The target is a DUF4363 family protein from the Bacillaceae. The binding site is largely helical and also takes in a short loop and the end of the chain. Every structure and binding effect described here comes from computation, not measurement.

Target sequence: MYKKGSFMVLLLFILVGCSNFTGKDALLKEVAEAEHLVNDENWEEVSGKITTLNDLFYEHLWKIQLIGDEGEYERLHESISRLFISIEEKDKAEAKLELATIKALIQDIYSL

Starting binder, 63 residues: SPPTAAELFRLFLILFERAIENGSEELFEAAVEVYREFKRVRRENAEERQARRGLSSHDGAGQ

A model of the two together, with the target as the first chain:
Amino acid sequence: MYKKGSFMVLLLFILVGCSNFTGKDALLKEVAEAEHLVNDENWEEVSGKITTLNDLFYEHLWKIQLIGDEGEYERLHESISRLFISIEEKDKAEAKLELATIKALIQDIYSL
Amino acid sequence: SPPTAAELFRLFLILFERAIENGSEELFEAAVEVYREFKRVRRENAEERQARRGLSSHDGAGQ
């Protein structure tokens, strides 16, 4: 009979055993949609999308912290923070730069 | 050939689970050492990817 700790360890093992964490795909999907909205200058909709991206980041943070290093997830968090500011300022160029940075960080963190 | 980061992480999870279930200090110490090796290998892989992309080399020639 397995303890609760054994179940969590087994679940983590399954997630890492797949080359593609379910969190990675969800995060990258939200980034791609946000890029589309920024390109269209749809500032009202992109604001909600970035909130969703931020929520997903925190939902998967425990996995990101376990497999990545501190600098990686701190830079990801900081870039998401700057993205909120760029959307508030309707700064298309800055928003695109932050989204590109966020995408690269997600890809690197999940590439073991 | 040396173990991949994924293989090291898998071994870490196994050792950690068994250390908890058995209350074994020896298994816990082994799990910690495997986790440290995992982080080292992962960091090396990340640095190699960055070097291949030409993004940066924070150590220059590498030694």
């Amino acid at each position: 009979m397995y303890k609760k700790g054994s179940f969590m360890v087994l679940l983590l093992f399954i997630l890492v055993g797949c080359s593609n964490f379910t969190g990675k795909d969800a995060l990258l999907k939200e980034v791609a949609e946000a890029e589309h909205l920024v390109n269209d200058e749809n500032w009202e909709e992109v604001s909600g999308k970035i909130t969703t991206l931020n929520d997903l980041f925190y939902e998967h943070l425990w996995k990101i912290q376990l497999i990545g290093d501190e600098g990686e997830y701190e830079r990801l968090h900081e870039s998401i923070s700057r993205l909120f500011i760029s959307i508030e300022e309707k700064d298309k160029a800055e928003a695109k730069l932050e989204l590109a940075t966020i995408k690269a960080l997600i890809q690197d963190i999940y590439s073991l | 050939s040396p173990p991949t980061a994924a293989e090291l992480f898998r071994l870490f999870l196994i050792l950690f689970e068994r250390a908890i279930e058995n209350g074994s200090e020896e298994l816990f110490e082994a799990a910690v050492e495997v986790y440290r090796e995992f982080k080292r290998v992962r960091r090396e892989n990340a640095e190699e990817r960055q070097a291949r992309r030409g993004l940066s080399s924070h150590d220059g020639a590498g030694q």

At the start, the binder's first two helices face the target, chiefly around the target's Leu66 to Glu72 and Asp108 to Leu112. All substitutions are in the binder, and each variant is built on and compared with the template, the best design so far.

## Variant 1

Q: Leucine 13 goes to lysine, tyrosine 35 to valine and arginine 42 to leucine. Leu13 rests on the target's Phe13, and Tyr35 on its Leu66. Arg42 hydrogen-bonds to the backbone of the target's Ile67, Asp108 and Ile109 and pairs with its Glu72. Is this bad news for predicted binding?

A: Yes, it's bad news. No reliable pose emerges. Leucine cannot supply arginine's polar bonds, a plausible cause, though the other substitutions may contribute.

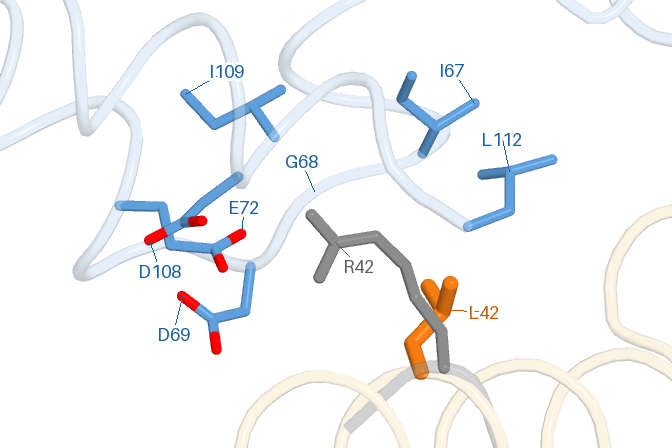
Arginine 42 to leucine on the template's pose, near target Ile67, Glu72 and Asp108, with the old side chain gray, the new orange and target residues blue. Only one of the repeated predictions is pictured each time, with dashes for its possible hydrogen bonds; the text goes by what most predictions agree on, which may be fewer bonds.

## Variant 2

Q: Alanine 5, against the target's Leu112, goes to histidine. Lysine 39, hydrogen-bonded to the target's Gly68 backbone, goes to asparagine. Should this be considered a predicted downgrade?

A: Yes, a downgrade. The binder cannot be placed with confidence. Asparagine may be too short to reach the loop, or histidine may fit poorly.

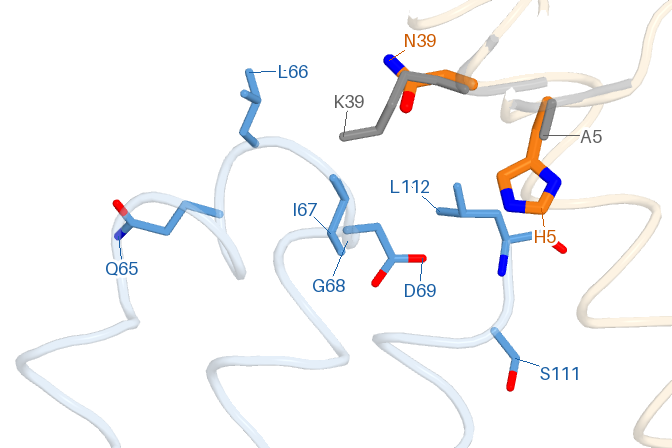
Alanine 5 to histidine and lysine 39 to asparagine on the template's pose, near target Gly68 and Leu112.

## Variant 3

Q: Alanine 6, which grazes the target's Leu112, goes to aspartate, and arginine 42, with its backbone bonds and salt bridge, to methionine. Is binding expected to be better or worse?

A: Worse; predicted binding drops, and the pose is uncertain. Methionine is long but has no charge or hydrogen-bond donor, suggesting that length alone is insufficient here.

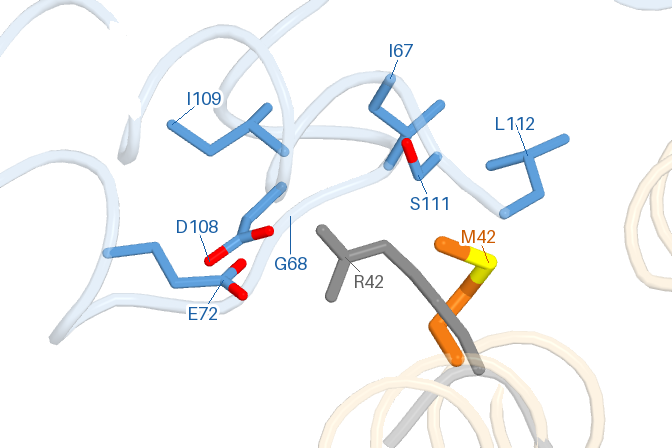
Arginine 42 to methionine on the template's pose, near target Ile67, Glu72 and Ile109.

## Variant 4

Q: Phenylalanine 16 goes to leucine, arginine 36 to methionine and alanine 61 to glutamine. None has a steady target contact. How is the computed favourability of binding affected?

A: It goes up sharply, and this becomes the template. The new residues also make no steady contact. Elsewhere, binder Ala46 settles against the target's Asp69 and Glu72, and binder Arg49 pairs with that Glu72, while Arg42 gives up some contacts. The effect may be indirect, through how the helices sit, and no single substitution can be credited.

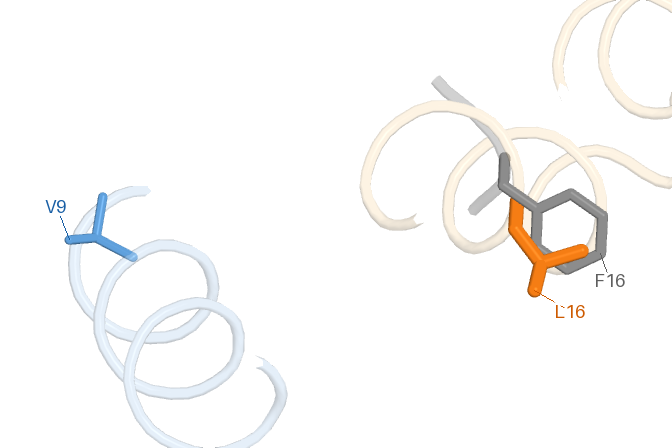
Phenylalanine 16 to leucine, with target Val9.

## Variant 5

Q: Glutamate 17, with no steady target contact, goes to phenylalanine. Tyrosine 35, which packs against the target's Leu66 and bonds to its backbone, goes to valine. Is predicted binding diminished?

A: Yes, diminished. Phe17 reaches the target's Gly5 and Met8, but Val35 loses touch with the target, and binder Ala5 and Lys39 lose contacts too. Those losses probably outweigh the new packing.

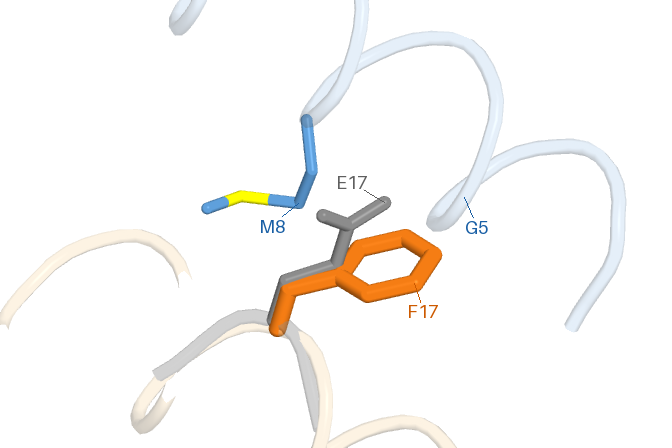
Glutamate 17 to phenylalanine, with the old binder on the new pose, near target Gly5 and Met8.

## Variant 6

Q: Phenylalanine 38 goes to tyrosine, lysine 39 to alanine and arginine 43 to glutamate. In that order, they touch the target's Ile67, bond to its Gln65 and Gly68 backbone, and pair with its Asp69. Would this be a predicted gain or loss?

A: A large loss, with no dependable pose. Alanine cannot make lysine's bonds, and glutamate would likely repel the target's Asp69.

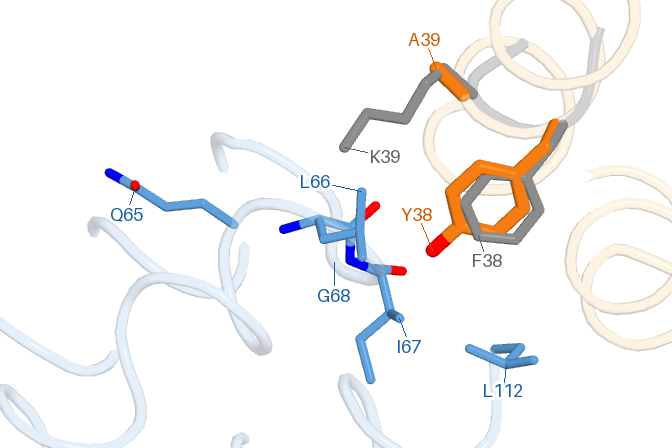
Phenylalanine 38 to tyrosine and lysine 39 to alanine on the template's pose, near target Gln65, Ile67 and Gly68.

## Variant 7

Q: Alanine 6 goes to valine, tyrosine 35 to serine and arginine 53 to lysine. They respectively brush the target's Leu112, hold its Leu66 and pair with its Asp108. Is this bad news for modelled binding?

A: Yes, very bad news. The binder finds no clear placement. Lysine preserves the charge, so suspicion falls more on serine, which has a hydroxyl but lacks tyrosine's reach and ring.

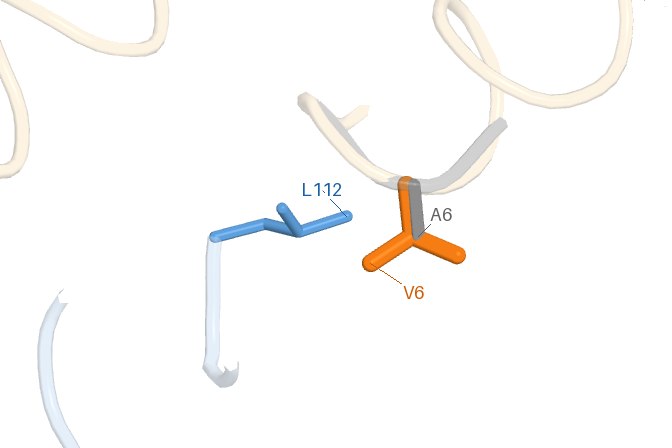
Alanine 6 to valine on the template's pose, beside target Leu112.

## Variant 8

Q: Methionine 36, without steady target contact, goes to isoleucine, and arginine 42 to methionine. Arg42 now bonds to the backbone of the target's Ile67, Ile109 and Leu112 and pairs with its Glu72. Is this a predicted downgrade?

A: Yes, a steep one, without a trustworthy pose. Methionine 42 fares poorly with a different partner substitution, which again points to the missing polar head.

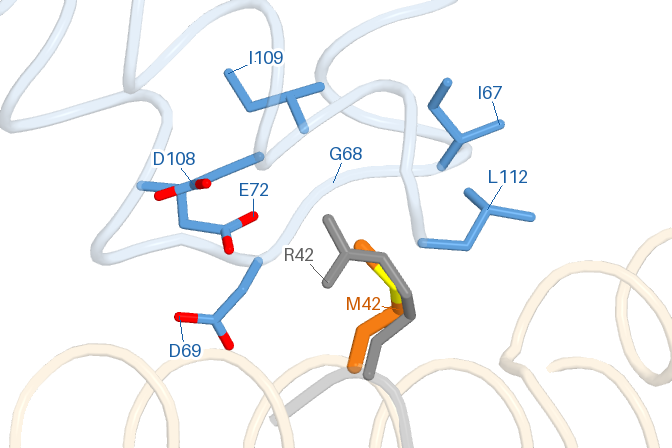
Arginine 42 to methionine on the template's pose, near target Ile67, Glu72 and Leu112.

## Variant 9

Q: Leucine 13, lightly touching the target's Val16, goes to glutamine. Arginine 42, bridging the target's loop and chain end, goes to tyrosine. Should we expect better or worse binding?

A: Much worse; predicted binding falls and the placement is unresolved. A rigid, neutral ring probably cannot serve both the backbone oxygens and the target's Glu72.

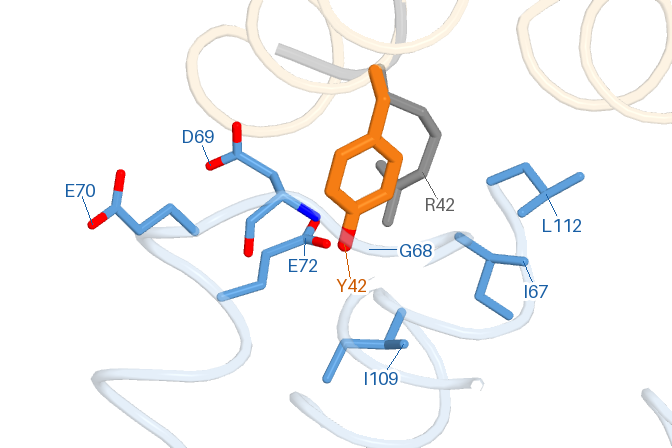
Arginine 42 to tyrosine on the template's pose, near target Gly68, Glu72 and Ile109.

## Variant 10

Q: Glutamate 17, lacking steady target contact, goes to isoleucine. Glutamine 50, just within reach of the target's Arg75, goes to glutamate. What happens to the computed favourability of binding?

A: It goes up, and this becomes the template. Ile17 packs against the target's Met8 and Leu11, and Glu50 forms a salt bridge with its Arg75. A nonpolar side chain meets a nonpolar patch and an acid meets a base, so either or both may help.

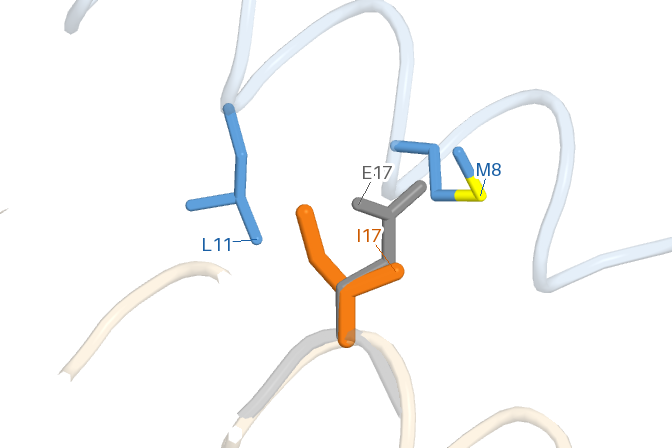
Glutamate 17 to isoleucine, with the old binder on the new pose, near target Met8 and Leu11.

## Variant 11

Q: Isoleucine 17, on the target's Met8 and Leu11, goes to threonine, and tyrosine 35, on its Leu66, to histidine. Histidine 58, in a loop with no steady target contact, goes to aspartate. Is modelled binding diminished?

A: Yes, greatly. His35 keeps tyrosine's contacts, but Thr17 retains only the target's Leu11, and binder Arg42 loses its bond to the target's Leu112. Reduced nonpolar packing may contribute, though the contacts hardly explain so large a drop.

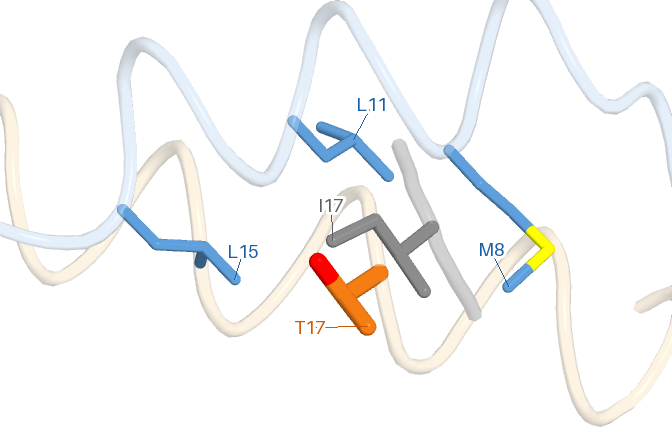
Isoleucine 17 to threonine, near target Met8, Leu11 and Leu15.

## Variant 12

Q: Tyrosine 35, bonded to the target's Leu66, goes to leucine. Arginine 49, which pairs with the target's Glu72 and bonds to its Asp108 backbone, goes to alanine. Is a gain or a loss predicted?

A: A heavy loss, with no convincing pose. Neither new side chain can hydrogen-bond, which probably removes anchors in separate parts of the site.

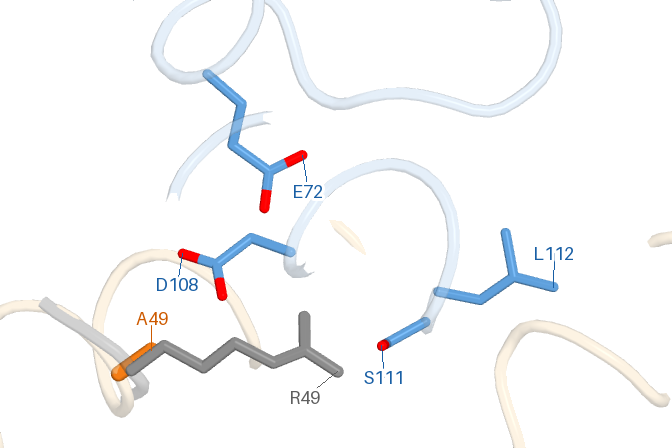
Arginine 49 to alanine on the template's pose, near target Glu72 and Asp108.

## Variant 13

Q: Isoleucine 17 goes to threonine, phenylalanine 38 to isoleucine and glutamate 50 to alanine. They respectively engage the target's Met8 and Leu11, its Ile67 and its Arg75. Is this bad news for computed binding?

A: Yes, decidedly bad, and the pose is in doubt. Smaller side chains likely weaken both nonpolar contacts, while alanine cannot form the salt bridge.

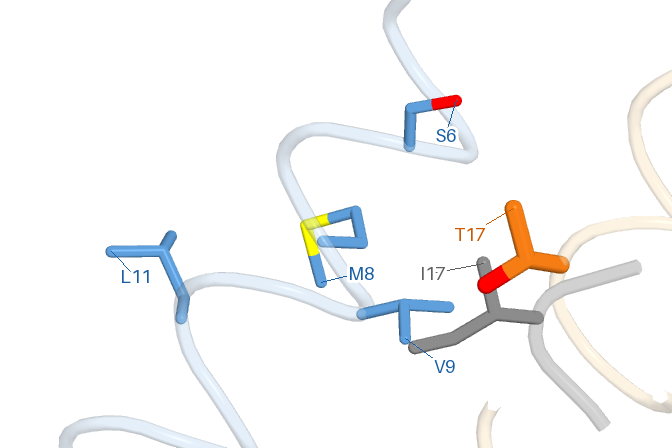
Isoleucine 17 to threonine, near target Met8, Val9 and Leu11.

## Variant 14

Q: Lysine 39, bonded to the target's Gln65 and Gly68 backbone, goes to leucine. Arginine 49, linking the target's Glu72 and Asp108, goes to asparagine. Does this count as a predicted downgrade?

A: Yes, a major one. No firm placement results. Both substitutions remove a long, positively charged side chain, which this acidic region with exposed backbone oxygens seems to favor.

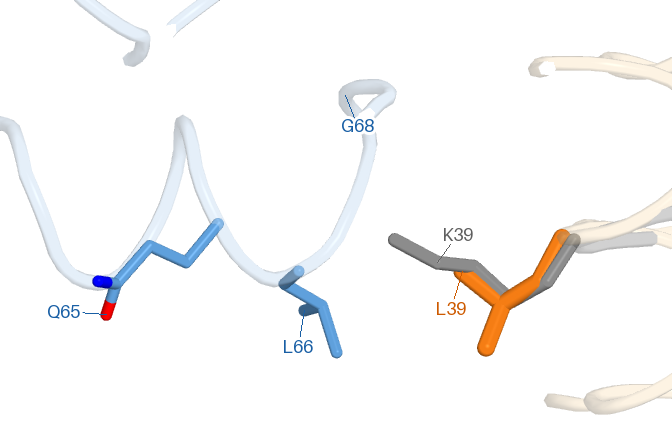
Lysine 39 to leucine on the template's pose, near target Gln65, Leu66 and Gly68.

## Variant 15

Q: Isoleucine 17 goes to threonine, arginine 42 to histidine and glutamate 50 to glutamine. They respectively contact the target's Met8 and Leu11, its loop, Glu72 and chain end, and its Arg75. Is predicted binding better or worse?

A: Far worse. Thr17 shifts to the target's Val9, and Gln50 only skims its Arg75. His42 keeps the bond to the target's Ile67 but loses its Glu72, Ile109 and Leu112. Shorter and mostly neutral, histidine apparently cannot span the site.

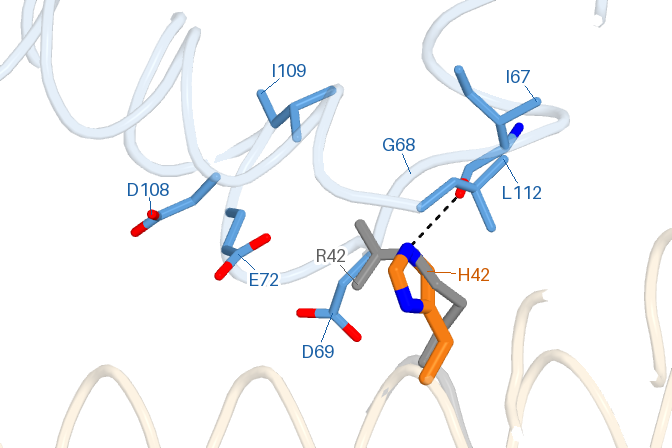
Arginine 42 to histidine, near target Ile67, Gly68, Asp69 and Glu72.

## Variant 16

Q: Alanine 5 goes to phenylalanine, alanine 6 to proline and isoleucine 17 to glutamine. Ala5 rests on the target's Leu112, Ala6 grazes it, and Ile17 covers the target's Met8 and Leu11. How does the computed favourability of binding respond?

A: It goes down sharply. Phe5 and Pro6 touch the target's Leu112 much as before, but binder Arg42 and Asn45 lose their bonds to it, perhaps through crowding. Polar Gln17 leaves the nonpolar patch for the target's Gly5.

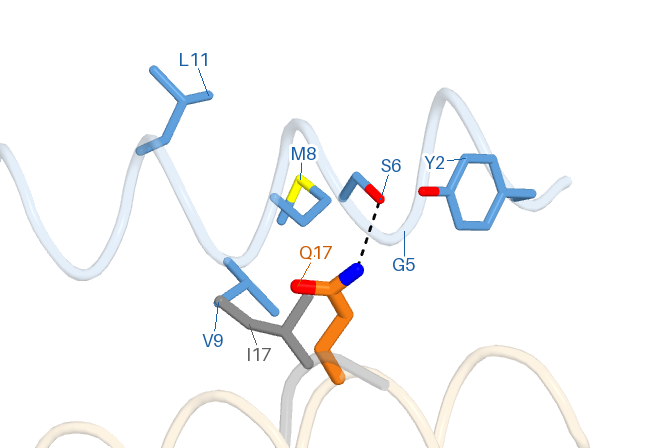
Isoleucine 17 to glutamine, near target Gly5, Met8 and Leu11.

## What the target wants

The best design is variant 10, predicted to bind far better than the start, with a confidently modelled interface. It carries Leu16, Met36 and Gln61 from variant 4, plus Ile17 and Glu50.

Final binder: SPPTAAELFRLFLILLIRAIENGSEELFEAAVEVYMEFKRVRRENAEEREARRGLSSHDGQGQ

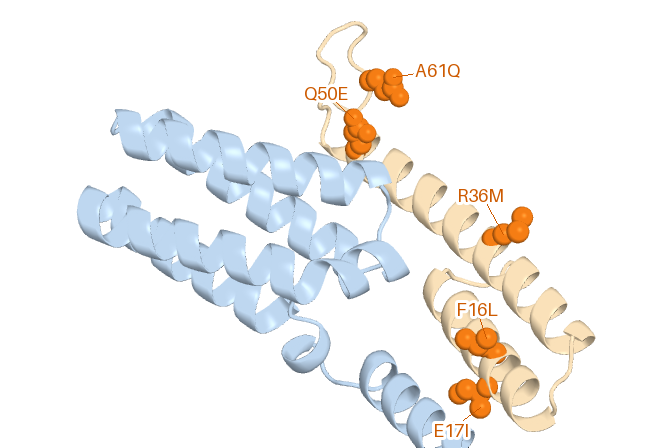
The final complex, target pale blue and binder pale orange, with side chains that differ from the start as orange spheres.

No substitution is tested alone, so these preferences are inferences. On the binder's second helix, the predictions favor long, positive side chains: Arg42 between the target's loop and chain end, Lys39 at its Gln65 and Gly68 backbone, Arg43 at its Asp69, and Arg49 and Arg53 around its Glu72 and Asp108. Opposite the target's Arg75, they favor an acid, binder Glu50.

They also favor binder Tyr35, which both packs against and bonds to the target's Leu66, and nonpolar cover from binder Phe38 on the target's Ile67, Ile17 on its Met8 and Leu11, and a small Ala5 on its Leu112.

The predictions argue against replacing binder Arg42 or Tyr35, removing positive charge at positions 39, 43 or 49, and making position 17 polar.